Engineer: The target is the histone acetyltransferase HPA2 and related acetyltransferase from Nitrincola lacisaponensis.

Target sequence: MADGRMVNRITLCPMQPDDLPGVLGLQVAEAQLGYVAPIADILEQFPASAHRHLVKRDNRVIGFFMIDMEYSRVHPFAPRDDLGFRMFMIDQSVQGQGCGSAALKLLPAYLLSCYPDRKQVWLTVNCRNLAAYQCYLRNGFQDTGAQYLDGGFGPQHIMVMPFTSGGIDVR

Starting minibinder: MEEHLRAARRFRDVLNASPFEISDIRVGVDEDGYPVFQFRAKGRSEEEIRAFFRERFGEPEVYPTPEGDYWVAVEVRPR

Analyst: All structures and binding outcomes here are computed from modelled interfaces, not measured.

Engineer: Suppose F37S is present. Does the design become a poorer binder?

Analyst: Yes, a far poorer one by prediction. The binder's Phe37, on strand 3, only grazes target Ser113, yet with serine there is no reliable docking. I infer that the ring supports the binder's own core, which a small polar side chain cannot fill. The starting design remains our template.

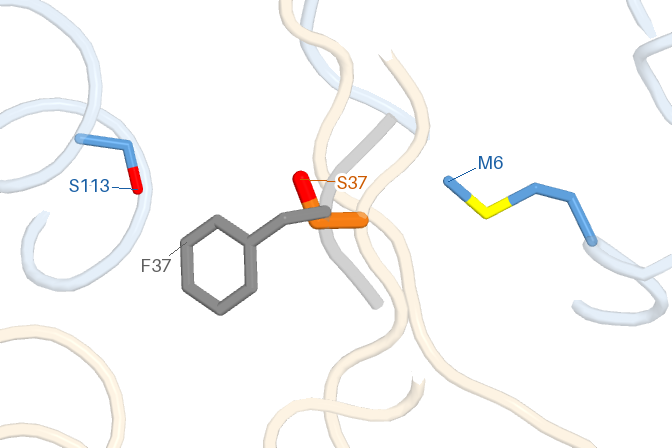
F37S near target Met6 and Ser113, with the old side chain in gray, the new one in orange and target residues in blue. In every panel, a dashed line is a polar contact in that particular model; some don't hold up in repeat predictions, and the text doesn't count them.

Engineer: What is the net effect of R9I, F11Y and E31G together?

Analyst: A large predicted loss, with no dependable placement on the target. In the template's first helix, Arg9 rests against target Leu112 and Phe11 brushes target Ser113, while loop residue Glu31 skims target Asn8 and Arg9. The design removes two charges, adds a hydroxyl and may loosen a loop, so no single cause stands out.

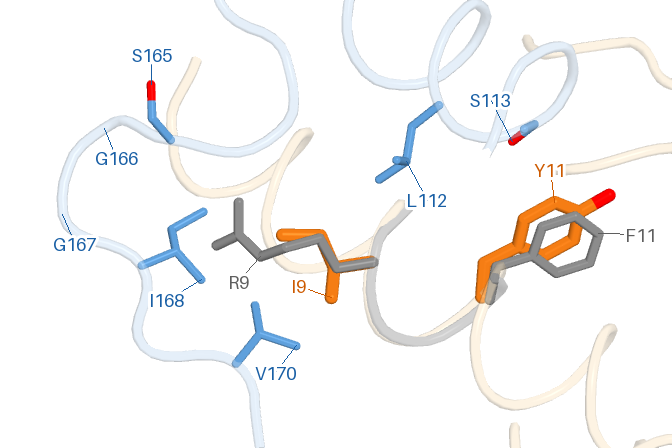
R9I and F11Y, with target residues including Leu112 and Ser113.

Engineer: Is V29A an upgrade over the template?

Analyst: No, it's predicted to be a sideways move. Val29, on the binder's strand 2, lightly touches target Asn8, Arg9, Ile10 and Leu106. Alanine makes a backbone hydrogen bond to that arginine, and binder Phe11 settles against target Ser113. These may just offset the lost bulk. The template stays.

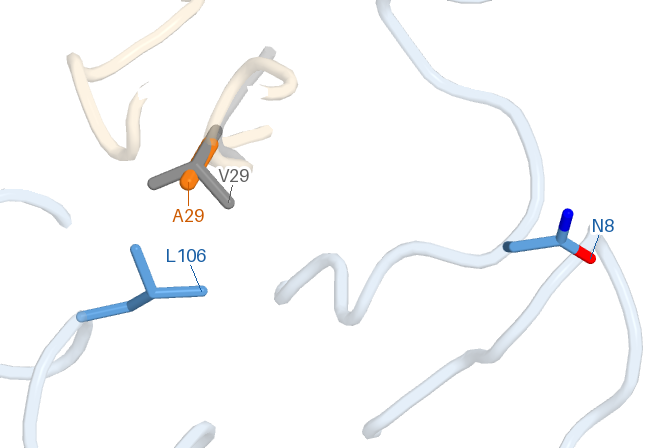
V29A beside target Asn8 and Leu106.

Engineer: Suppose we have A8I. Does binding weaken?

Analyst: Yes, sharply in the prediction, and the complex has no clear arrangement. The binder's Ala8, in helix 1, nestles against Ala109 and Leu112 of a target helix. Helices this close probably leave no room for a branched side chain, however hydrophobic.

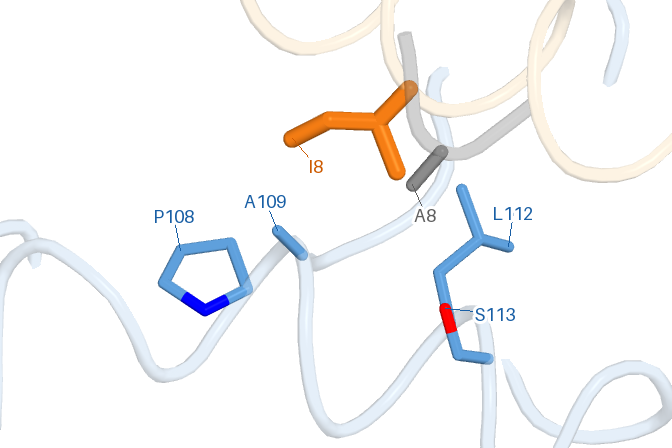
A8I facing target Pro108, Ala109, Leu112 and Ser113.

Engineer: What does pairing A8G with D24H do overall?

Analyst: It brings a large predicted loss and leaves the docking uncertain. Glycine removes the methyl group that meets target Ala109 and Leu112, and tends to destabilize helices. The binder's loop residue Asp24 has only glancing contact with target Pro14 and Gln16. I suspect the glycine, though this design cannot separate them.

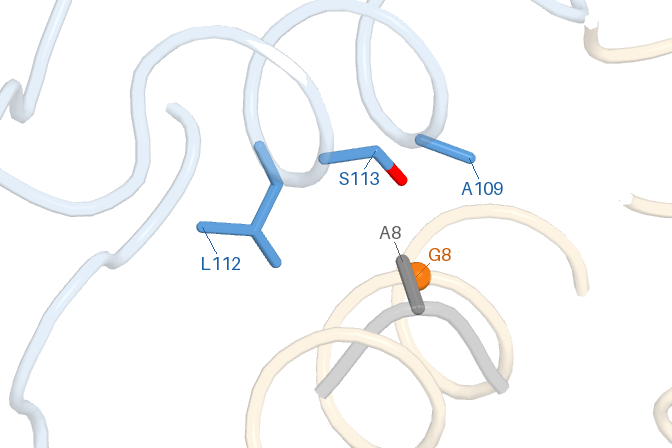
A8G beside target Ala109, Leu112 and Ser113.

Engineer: Would G28S be an upgrade?

Analyst: Yes, a predicted upgrade. Gly28, on the binder's strand 2, hardly reaches target Ile10, Thr11 and Leu106, whereas serine lies against Thr11. A small polar side chain suits a threonine neighbour, and replacing glycine may also steady the strand. This becomes the template.

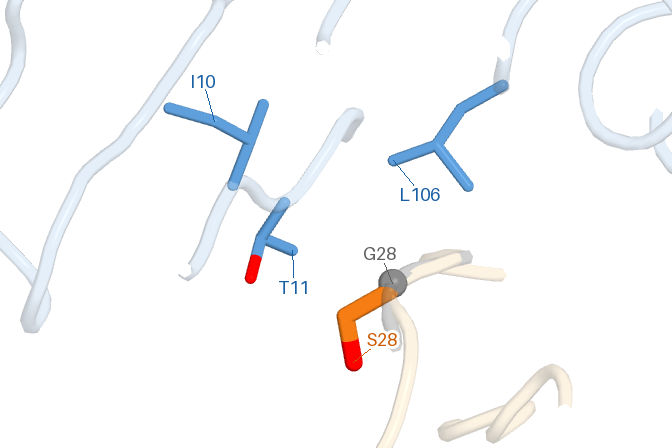
G28S near target Ile10, Thr11 and Leu106.

Engineer: Suppose R26H is added. Is the result a poorer binder?

Analyst: No, a better one by prediction. Arg26, also on the binder's strand 2, contacts target Cys13 but puts positive charge near target Lys56. Histidine keeps Cys13, adds Thr11 and, being mostly neutral, probably eases the repulsion. Elsewhere, binder Met1 gains contact with target Asn139, and binder Phe11 with target Ser113. R26H carries forward.

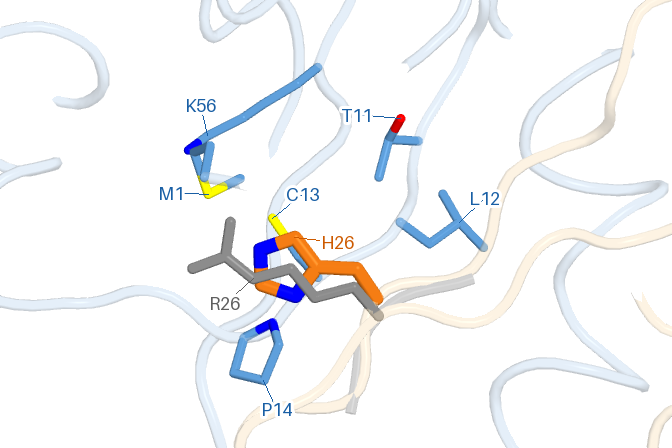
R26H, with target residues including Thr11, Cys13 and Lys56.

Engineer: What is the net effect of H26L with W71L?

Analyst: A large loss in predicted binding, with no convincing bound position. Leucine replaces the binder ring lying against target Thr11 and Cys13. Trp71, on the binder's strand 5, has no consistent target contact but could support the fold. Either substitution might be responsible, and we keep neither.

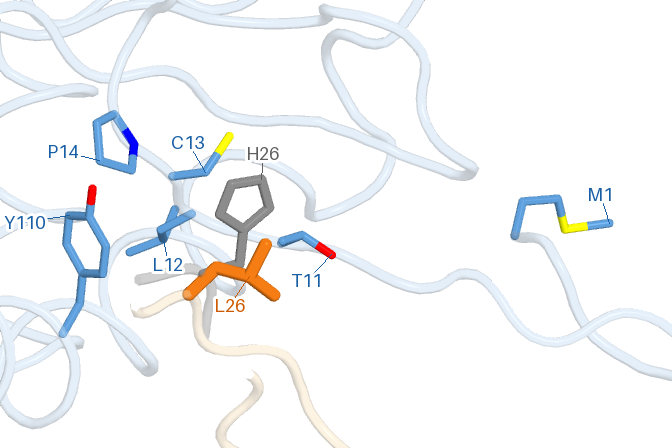
H26L, with target residues including Thr11, Leu12 and Cys13.

Engineer: Is L15V plus E21T an upgrade?

Analyst: Yes, the prediction improves, and both join the template. Neither binder position, 15 in helix 1 or 21 in strand 1, holds a lasting target contact before or after, and binder Phe11 loses its close fit with target Ser113. The contacts don't explain this gain.

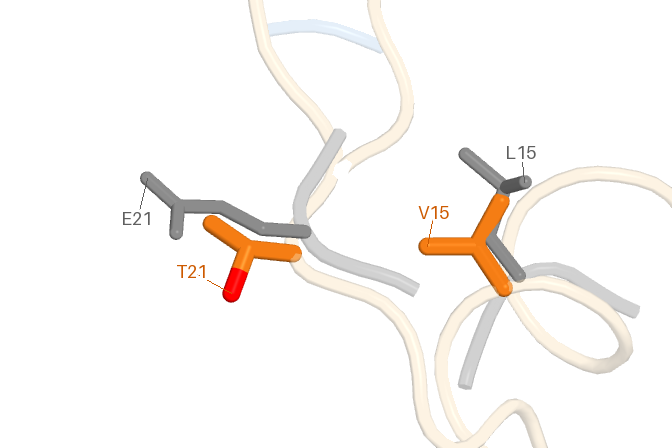
L15V and E21T, with no target residue close enough to draw.

Engineer: Suppose F11L, V29E and E31T come together. Does binding suffer?

Analyst: Yes, it is predicted to be poorer. At binder position 29, glutamate forms a salt bridge with target Lys105, replacing the backbone hydrogen bond that valine now makes to target Arg9. Binder position 11 loses its faint touch on target Ser113, and position 31 its contact with target Met1. The new charge pair apparently cannot compensate for the combined changes, so the template stands.

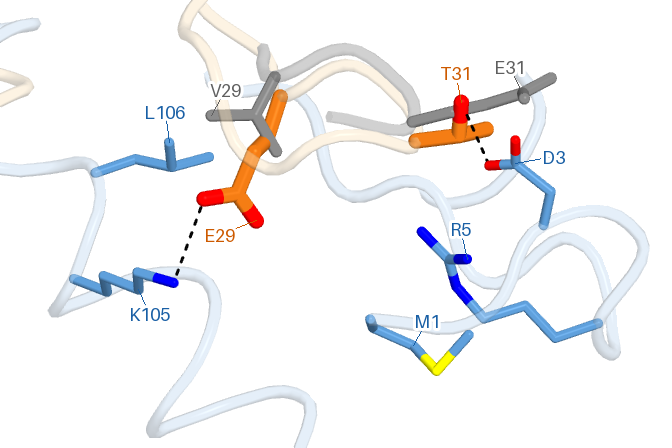
V29E and E31T, with target residues including Met1, Lys105 and Leu106.

Engineer: What is the net effect of D24H alone?

Analyst: Essentially none is predicted, so we keep aspartate. The binder's Asp24 now hydrogen bonds to target Gln16, and histidine does likewise, although binder Val29 loses its backbone bond to target Arg9. This tolerance points to A8G as the trouble in the earlier pair, with the caveat that the template has since changed.

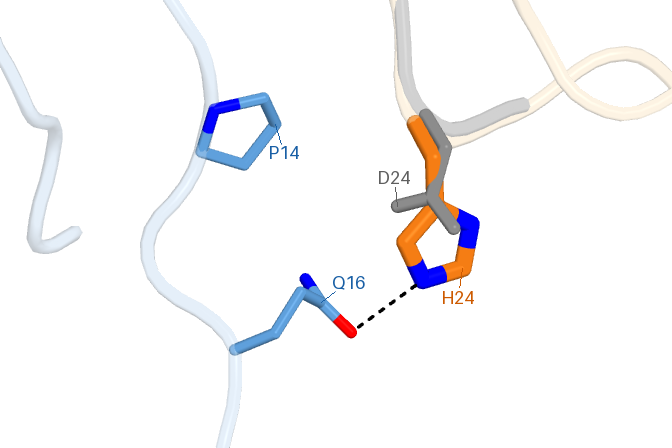
D24H beside target Pro14 and Gln16.

Engineer: Do V14A, V29A and R44G make an upgrade?

Analyst: Yes, a predicted upgrade, and all three carry forward. Binder positions 14, in helix 1, and 44, in a loop, have no stable target contact either way. Ala29 trades the backbone bond to target Arg9 for light touches on Arg9, Ile10 and Leu106, while binder Phe11 regains target Ser113. V29A alone made little difference earlier, and these contacts don't reveal which substitution helps.

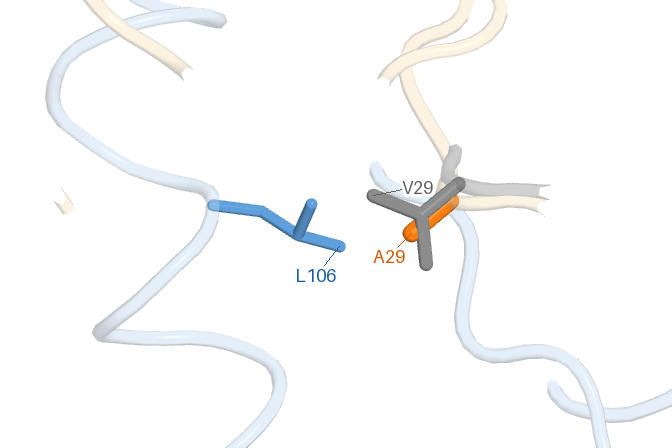
V29A near target Leu106.

Engineer: Suppose L5D, R12D and V27L are present. Is this a poorer binder?

Analyst: Yes, much poorer by prediction. In the binder's helix 1, Leu5 fits against target Pro108 and Phe163, and Arg12 against target Pro116. Asp5 merely grazes target Pro108 and Ala109, and Asp12 scarcely reaches Pro116. Short, charged side chains are a poor match for these nonpolar surfaces.

Engineer: What happens along strand 2?

Analyst: Binder Leu27 keeps valine's backbone hydrogen bond with target Leu12 and its contact with Tyr110, and adds Leu106 and Ala109. Binder Ser28 and Ala29 gain hydrogen bonds to target Thr11 and Ile10 respectively, and back in the helix, binder His4 meets target Leu106. I infer that the aspartates outweigh all this, but V27L isn't isolated. The template is unchanged.

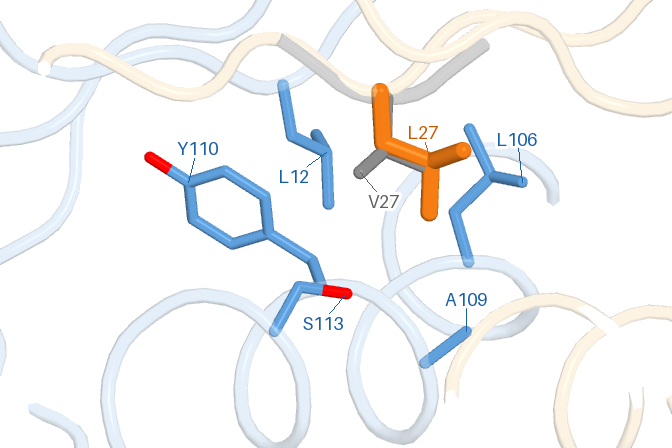
V27L among target Leu12, Leu106, Ala109, Tyr110 and Ser113.

Engineer: What is the net effect of P35L?

Analyst: A net gain in predicted binding, making this the template. Pro35, on the binder's strand 3, has no persistent target contact, while leucine just reaches target Leu106 and Ala109. That hydrophobic touch is light, so the gain may also come from replacing proline with a residue better suited to a strand.

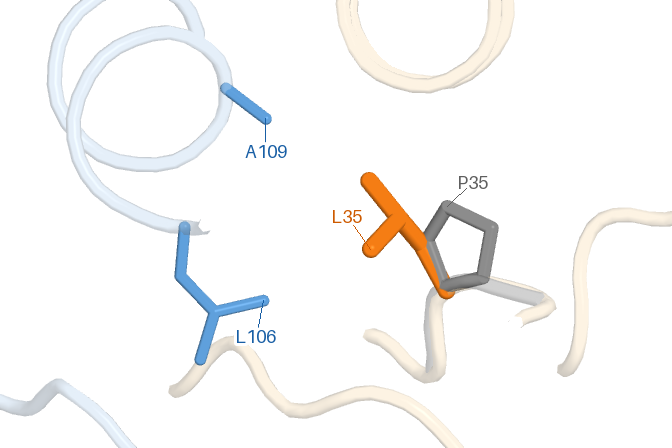
P35L near target Leu106 and Ala109.

Engineer: Is S28N an upgrade?

Analyst: No, the prediction is about level, so serine stays. Both residues lie against target Arg9 and Thr11, suggesting that either small polar side chain will serve. Binder Glu31 gains a salt bridge with target Arg9 and binder Phe37 moves against target Ser113, without evident benefit.

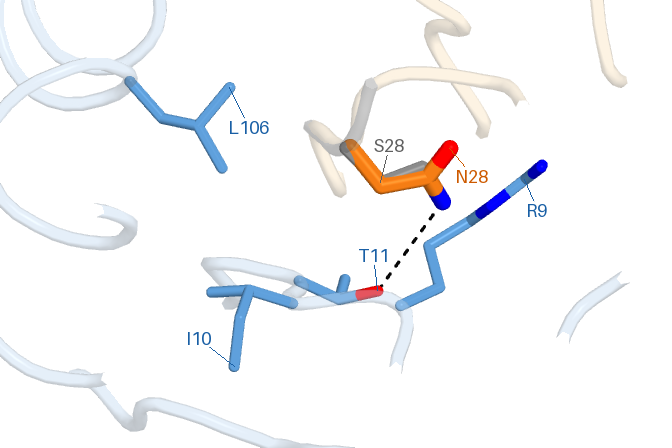
S28N beside target Arg9, Ile10, Thr11 and Leu106.

Engineer: Which design is best overall?

Analyst: The template carrying V14A, L15V, E21T, R26H, G28S, V29A, P35L and R44G. It is predicted to bind far better than the start, with a confidently modelled interface.

Final sequence: MEEHLRAARRFRDAVNASPFTISDIHVSADEDGYLVFQFRAKGGSEEEIRAFFRERFGEPEVYPTPEGDYWVAVEVRPR

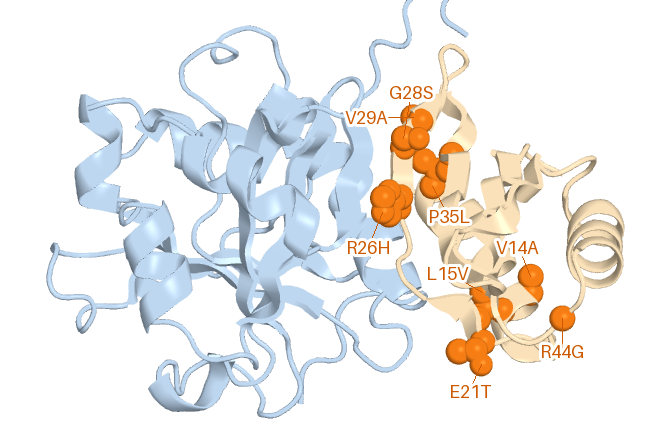
The final complex, with the target in pale blue, the binder in pale orange and side chains that differ from the start as orange spheres.

Engineer: So what does this target want from a binder?

Analyst: The predictions favor a helix and a strand working together. The binder's helix covers a largely nonpolar patch, with Met1 and Leu5 against target Pro108, and Leu5 also against Phe163. Binder Ala8 fits target Ala109 and Leu112, Phe11 meets target Ser113, and the long Arg12 reaches target Pro116. Position 8 appears to need alanine's small size.

The binder's strand pairs with the target backbone at Leu12 through Val27, whose hydrophobic side chain meets target Tyr110. Around it, the predictions favor histidine at 26 against target Thr11 and Cys13, and serine or asparagine at 28. In the preceding loop, binder Ile25 contacts target Ser113, and position 24 accepts aspartate or histidine as a hydrogen-bonding partner for target Gln16. On strand 3, leucine is preferred to proline at 35, and phenylalanine to serine at 37.

They argue against bulk at binder position 8, glycine at 28 and positive charge near target Lys56. Less certainly, since these came in combinations, avoid glycine at 8 and aspartates at 5 and 12. An added salt bridge or hydrogen bond is no guarantee of better predicted binding.